The target was indole-3-glycerol-phosphate synthase from Campylobacter.

Target sequence: MLIFGHDLIKTPSFIFTHRNFRSEKGAIFCFEYDEKQIKEAKKQGVKFAIFVKEKDEIFLSNALGAEYLIFKDENLAKFGARAAEFYLFDSKILALVKELCHLEKYYEMGVDGVILESFIHLKS

Starting nanobody (both chains numbered sequentially): QLQLVESGGGLVQAGGSMRLSCAASGSISEDLMGWHRQAPGKQRELVAAIHNGDTSYDDSVKGRFTISRDNTKNTVYLQMNSLKVEDTAVYYCARWDIFTGRADYWGQGTQVTVSS

Predicted structure:
Amino acid sequence: MLIFGHDLIKTPSFIFTHRNFRSEKGAIFCFEYDEKQIKEAKKQGVKFAIFVKEKDEIFLSNALGAEYLIFKDENLAKFGARAAEFYLFDSKILALVKELCHLEKYYEMGVDGVILESFIHLKS
Amino acid sequence: QLQLVESGGGLVQAGGSMRLSCAASGSISEDLMGWHRQAPGKQRELVAAIHNGDTSYDDSVKGRFTISRDNTKNTVYLQMNSLKVEDTAVYYCARWDIFTGRADYWGQGTQVTVSS
């Protein structure tokens, strides 16, 4: 299970942006599904994660090269996890969580991991 | 239902300083909080944001404005230094939902007027 947000677990930084991407070595840029932002991220060669809100975004985000698909809705996450297993996605499926607890729930959902909301950094 | 109340606005001369406060009705310690402003005839714009210890600023205010948070008081601050006439606006406090990328709670605003 991937776990993002534990102080003792070394991982890439996740950065929320509402502006332009700045090159940061190894950072993952998070944003909602937006084809202009995806095109710009790919043009700059940065890694990105998508906050997934609907089913079409699952398939399109994986095909467009998102490193991670981040879900708040449990049923959508389960659906995304099944699609990722069936089609052998390169994208990893993450559940957005407020606490690192009850991790067996996310194992049973079939997601690849969890990410703490508070772990997502803000940079200008 | 979260309530946000801004205070601390008023009239100030160019080059002066002012601190805005945003009191929240509940805990905001883990929330993405922002200060926005709307000048007459312009669209509302994000000025500064804070998430945990991370801060972000619009280029027009970098080095002059500082956003901070006191979690024991559920209050977000905007310290404004070296004020310019173009900083004249209604300033709004907001909470953002990082997942949707939208502000979901707004204060009523506080007027800041910078005179030359």

All structures and binding outcomes described here were predicted computationally, and none was measured.

## Round 1: D54L

The mutation D54L replaced a CDR2 aspartate that lay against target H121 and L122, hydrogen bonding to the former and to the backbone of the latter. The calculation strongly disfavored it, and the starting design was retained. No reliable binding pose emerged, probably because the leucine side chain, though similar in size, cannot form hydrogen bonds.

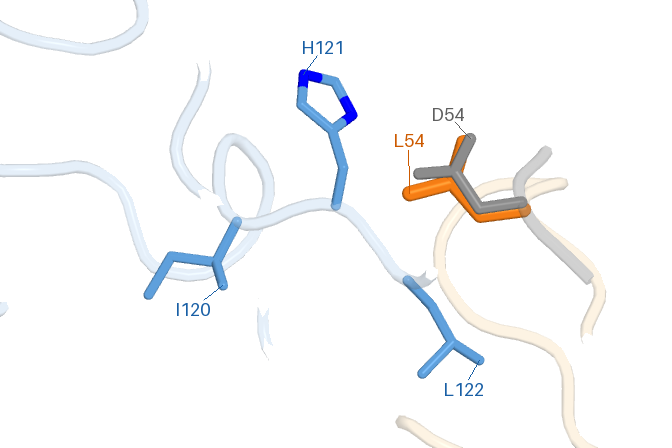
D54L laid onto the earlier pose, with the old side chain gray, the new one orange, and target I120, H121 and L122 blue. In every panel, a dashed line is a polar contact in that particular model; some don't hold up in repeat predictions, and the text doesn't count them.

## Round 2: H51V

Also in CDR2, H51 hydrogen bonded to the backbone of target I120 and rested on L122. H51V was predicted to destabilize the complex severely and was discarded. The variant could not be placed with confidence. A short, β-branched valine may have been unable to reach L122 while also giving up the hydrogen bond.

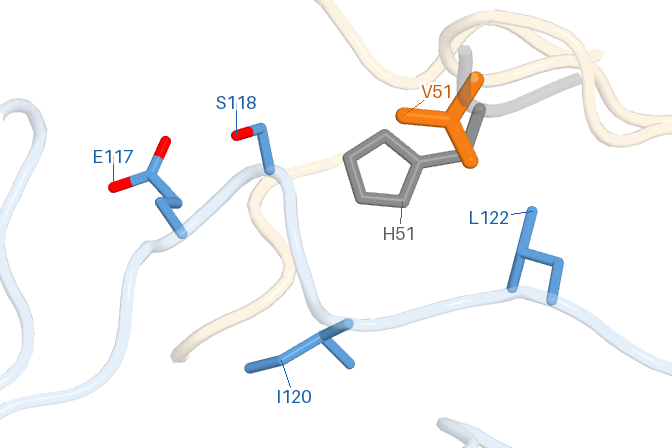
H51V beside target E117, S118, I120 and L122.

## Round 3: S56Y

S56Y enlarged a CDR2 serine that touched target L122 and S124. Predicted stability was essentially unchanged, so the serine stayed. Tyrosine preserved those contacts and added a hydrogen bond to target R19, suggesting that the site had room for a ring but gained little from it.

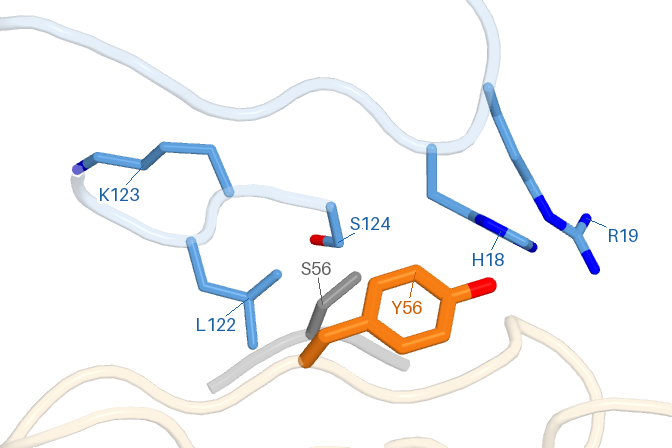
S56Y with target H18, R19, L122, K123 and S124.

## Round 4: G101S

In CDR3, G101 only grazed target F16. G101S was predicted to stabilize the complex, and this variant became the best design so far. The serine settled against target F16 and E32, while binder R102 gained a salt bridge to E32. A small side chain plausibly filled unused space, and replacing glycine may also have steadied the loop.

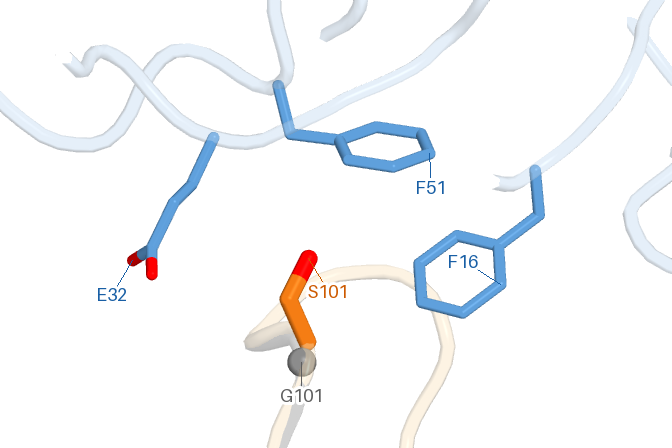
G101S near target F16, E32 and F51.

## Round 5: H51Y and W96I

H51Y altered the histidine that contacted target S118, L122 and the I120 backbone, while W96I removed a CDR3 tryptophan lying against target H18. The calculation was indifferent to the pair, which was not kept. Y51 still touched L122 and hydrogen bonded to the backbone of target E117, but I96 had no persistent partner, and binder N52 and T100 lost their hydrogen bonds to the target. Gains and losses may have cancelled.

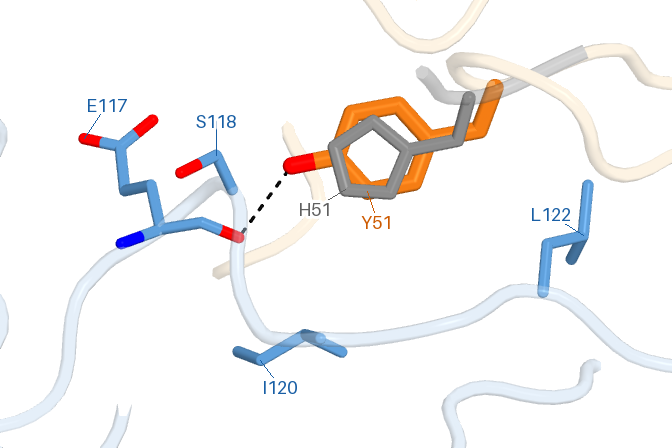
H51Y beside target E117, S118, I120 and L122.

## Round 6: H51L and N52R

H51L changed the same histidine, and N52R changed its CDR2 neighbor, which touched target S118 and hydrogen bonded to its backbone. Together they were favored by the calculation, and both were carried forward. L51 lay against target H121 and L122, and R52 hydrogen bonded to the backbones of S118 and I120, although CDR3 lost some contacts, including the salt bridge from D97 to target K72. Arginine, a long hydrogen-bond donor, may have taken over the histidine's polar role while leucine supplied nonpolar contact, but neither mutation was tested alone.

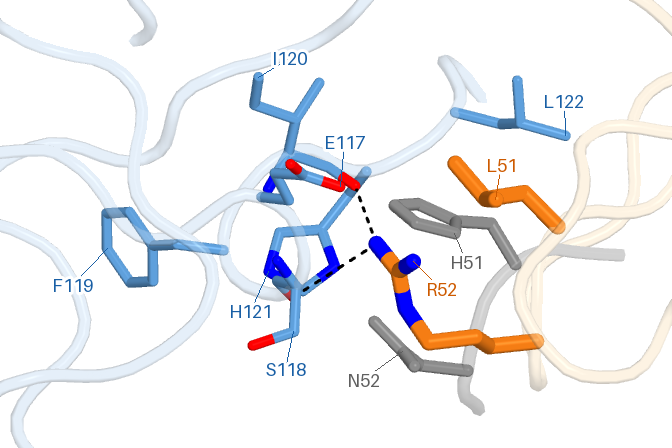
H51L and N52R along target residues E117 to L122.

## Round 7: L32M

L32, in CDR1, touched target F16 and L122. The mutation L32M made no appreciable difference to predicted stability and was not adopted. Methionine reached the same residues, and binder W96 gained contact with F16. The two similarly sized nonpolar side chains appeared interchangeable here.

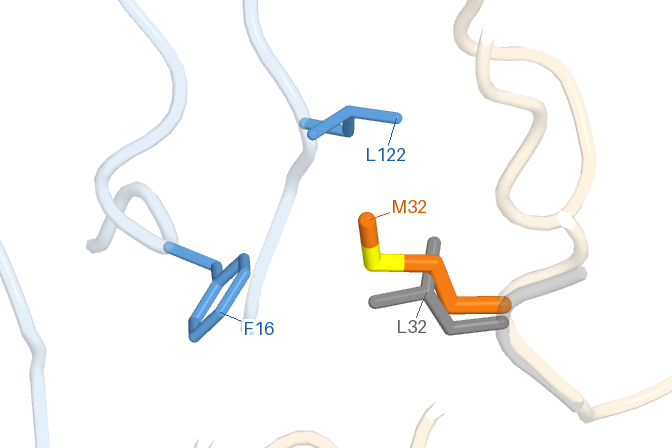
L32M with target F16 and L122.

## Round 8: D54L

D54L was tried again, now alongside L51 and R52. The aspartate still hydrogen bonded to target H121 and the L122 backbone. A large destabilization was predicted, and D54 was retained. As before, no dependable pose was found, implying that the remodelled CDR2 could not make up for the loss of this polar side chain.

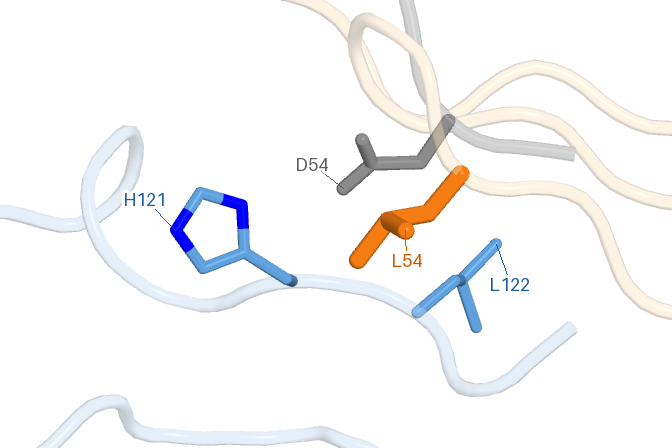
D54L beside target H121 and L122.

## Round 9: L51V and R52L

L51V shortened the leucine touching target H121 and L122, and R52L replaced the arginine bonded to the S118 and I120 backbones. The pair was heavily disfavored by the calculation and set aside. Its binding pose was uncertain, so new contacts could not be assigned. Either mutation could have been responsible, since valine at position 51 had already fared badly and leucine cannot reproduce arginine's hydrogen bonds.

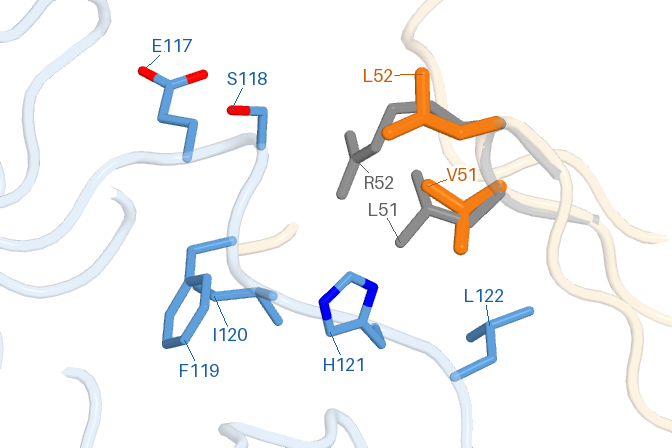
L51V and R52L laid onto the earlier pose, with target residues E117 to L122.

## Round 10: I98T

I98T placed a smaller, polar residue in CDR3 where isoleucine had met the rings of target F16 and F51. It was predicted to destabilize the complex greatly and was rejected. The pose shifted, with T98 lying against target K72 and E117, and binder F99 leaving K53 and gaining F16 and I120. The aromatic patch probably needed a more hydrophobic partner to hold the loop in position.

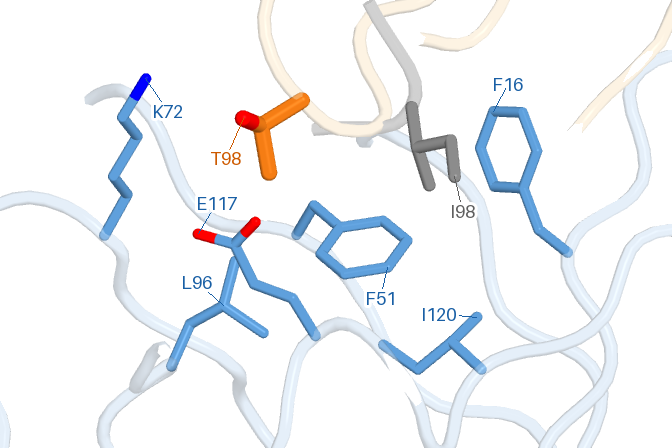
I98T among target F16, F51, K72, L96, E117 and I120.

## Round 11: I50V

I50, in CDR2, made only glancing contact with target L122. I50V was neither favored nor disfavored by the calculation, and isoleucine remained. Valine was just as marginal to the interface, which likely explains why removing a methyl group mattered so little.

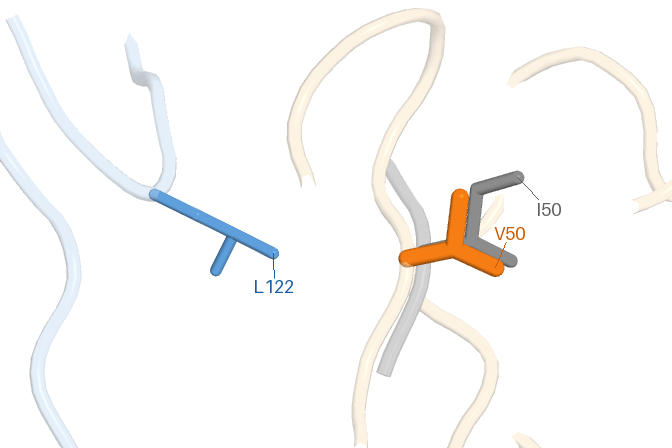
I50V near target L122.

## Round 12: L32Y and S101N

L32Y enlarged the leucine touching target F16 and L122, and S101N enlarged the serine that contacted F16 and hydrogen bonded to the E32 backbone. The calculation strongly disfavored the combination, and neither was kept. Both new residues hydrogen bonded to target H18, and N101 also to E32, yet binder I98 lost target F51, L51 lost H121, and R102 lost its salt bridge. Added bulk at either position may have displaced neighboring contacts at a cost that new hydrogen bonds did not repay.

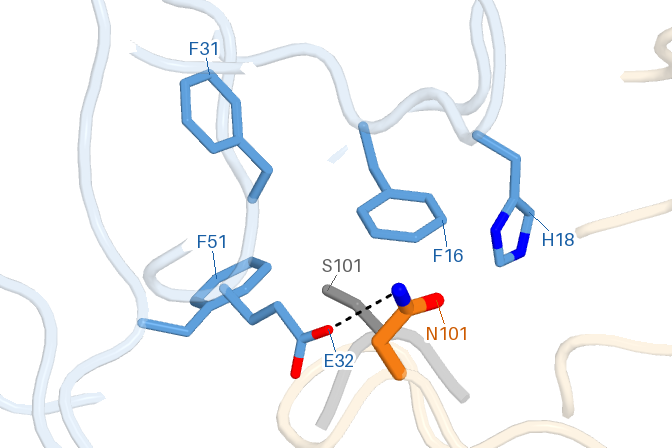
S101N with target F16, H18, F31, E32 and F51.

## Round 13: W96Q

W96Q exchanged the CDR3 tryptophan resting on target H18 for glutamine. The complex was predicted to be much less stable, so W96 stayed. Glutamine scarcely reached H18, and binder S101 and R102 lost their polar links to target E32. The indole may have both covered H18 and supported the loop. Since isoleucine had been tolerated alongside H51Y, hydrophobic character may have mattered more than the ring itself.

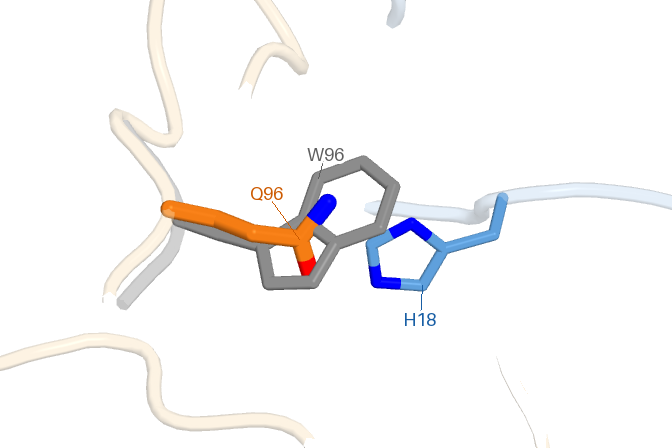
W96Q beside target H18.

## Round 14: T100L

T100, in CDR3, hydrogen bonded to target K53 through its own backbone. T100L was predicted to stabilize the complex and entered the best design so far. Leucine preserved that bond and also leaned against K53, plausibly along the nonpolar stem of the lysine. Binder W96 gained contact with target F16, and F99 with L96. The salt bridge from binder R102 to target E32 disappeared, suggesting that it was dispensable.

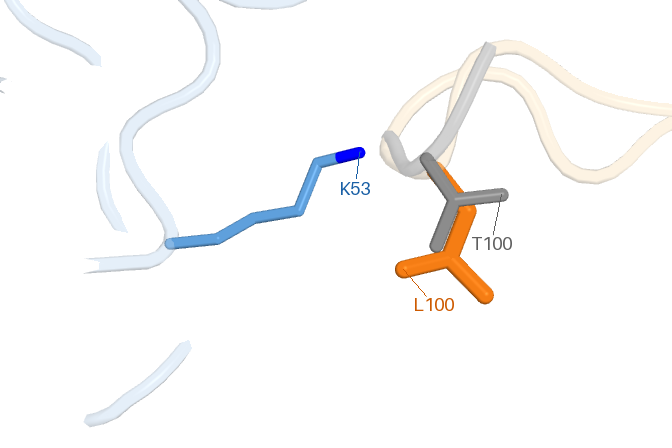
T100L beside target K53.

## Round 15: F99L and L100K

F99L removed a CDR3 ring surrounded by target F51, K53, F71, K72 and L96, while L100K replaced the leucine against K53. This pair was predicted to destabilize the complex severely and was dropped. L99 reached only F51 and K72, and K100 touched K53 without the backbone hydrogen bond. An underfilled pocket and a positive charge beside K53 were both plausible causes, but their effects could not be separated.

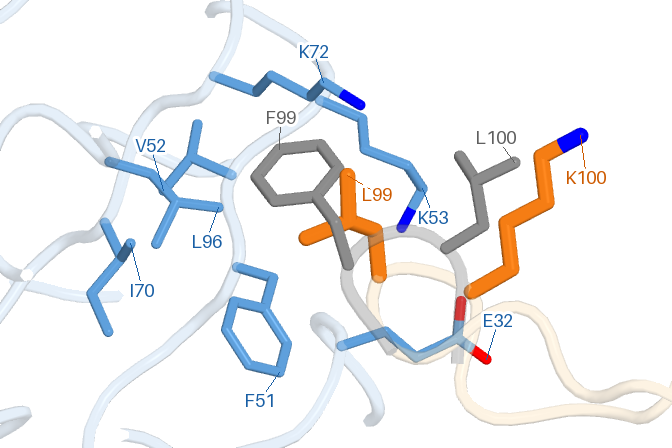
F99L and L100K among target E32, F51, V52, K53, I70, K72 and L96.

## Round 16: L32M

L32M was repeated with L100 now present and L32 still against target F16 and L122. The calculation again showed no clear preference, and leucine was retained. Methionine made the same contacts, consistent with a site that accepted either medium-sized hydrophobic residue.

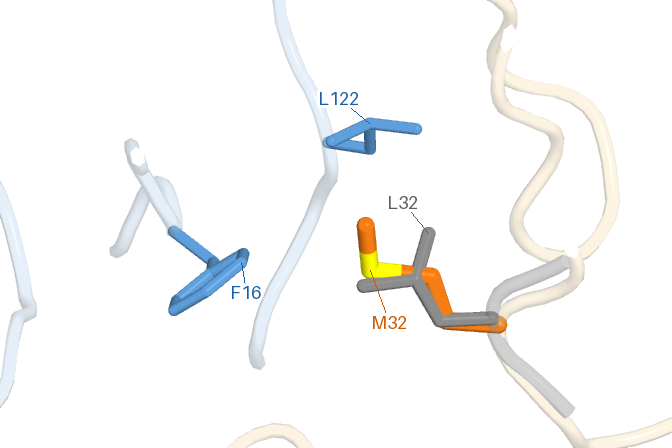
L32M next to target F16 and L122.

## Round 17: R52L and I98P

R52L removed the arginine bonded to the backbones of target S118 and I120, and I98P replaced the isoleucine against F16 and F51. Strongly disfavored by the calculation, the variant was discarded. It yielded no trustworthy pose. Lost hydrogen bonds in CDR2, a proline distorting CDR3, or both could have accounted for the result.

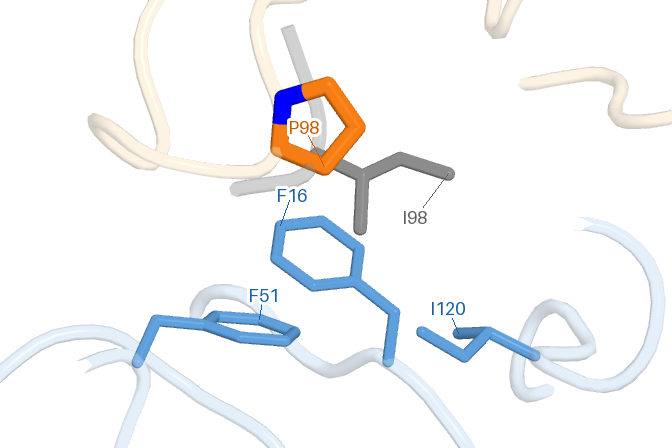
I98P laid onto the earlier pose, with target F16, F51 and I120.

## Round 18: D31E

D31E lengthened a CDR1 aspartate that had no lasting contact with the target. Predicted stability stayed about the same, and D31 was kept. Glutamate found no partner either, so this charge-preserving change probably fell outside the interface.

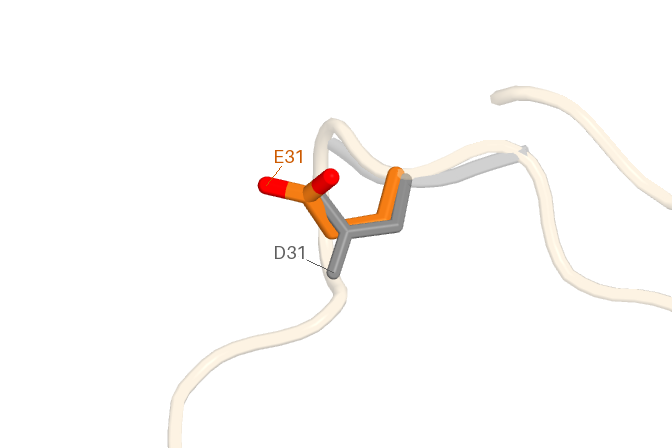
D31E, with no target residue near enough to be drawn.

## The resulting design

The best design overall carried H51L, N52R, T100L and G101S, and was predicted to form a far more stable complex than the starting nanobody, with a confidently modelled interface.

Final sequence: QLQLVESGGGLVQAGGSMRLSCAASGSISEDLMGWHRQAPGKQRELVAAILRGDTSYDDSVKGRFTISRDNTKNTVYLQMNSLKVEDTAVYYCARWDIFLSRADYWGQGTQVTVSS

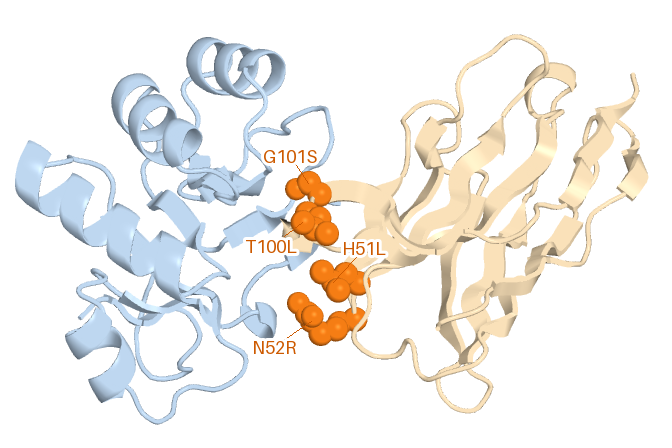
The whole final complex, with the target pale blue, the binder pale orange and the mutated side chains as orange spheres.

## What the predictions favored

Along target S118 to L122, the predictions favored a CDR2 that combined backbone hydrogen bonding with nonpolar contact. Arginine at binder position 52 and aspartate at 54 supplied the hydrogen bonds, while leucine at 51, introduced together with the arginine, covered target H121 and L122. In CDR1, leucine or methionine at 32 spanned target L122 and F16.

In CDR3, they favored mainly hydrophobic side chains: tryptophan at 96 against target F16 and H18, isoleucine at 98 against F16 and F51, phenylalanine at 99 in the pocket including F51, F71 and L96, and leucine at 100 along K53. A small serine suited position 101, beside target F16 and E32. Binder positions 31, 50 and 56 tolerated the mutations tried without benefiting.

The clearest changes to avoid, according to the calculation, were valine at 51, leucine at 54, and smaller polar residues at 96 or 98. Leucine at 52, proline at 98, added bulk at 32 and 101, and F99L with L100K were disfavored in paired mutations, so their individual costs remained uncertain. In general, extra hydrogen bonds or salt bridges did not improve predicted binding when they came at the expense of the contact between binder I98 and the target's aromatic patch.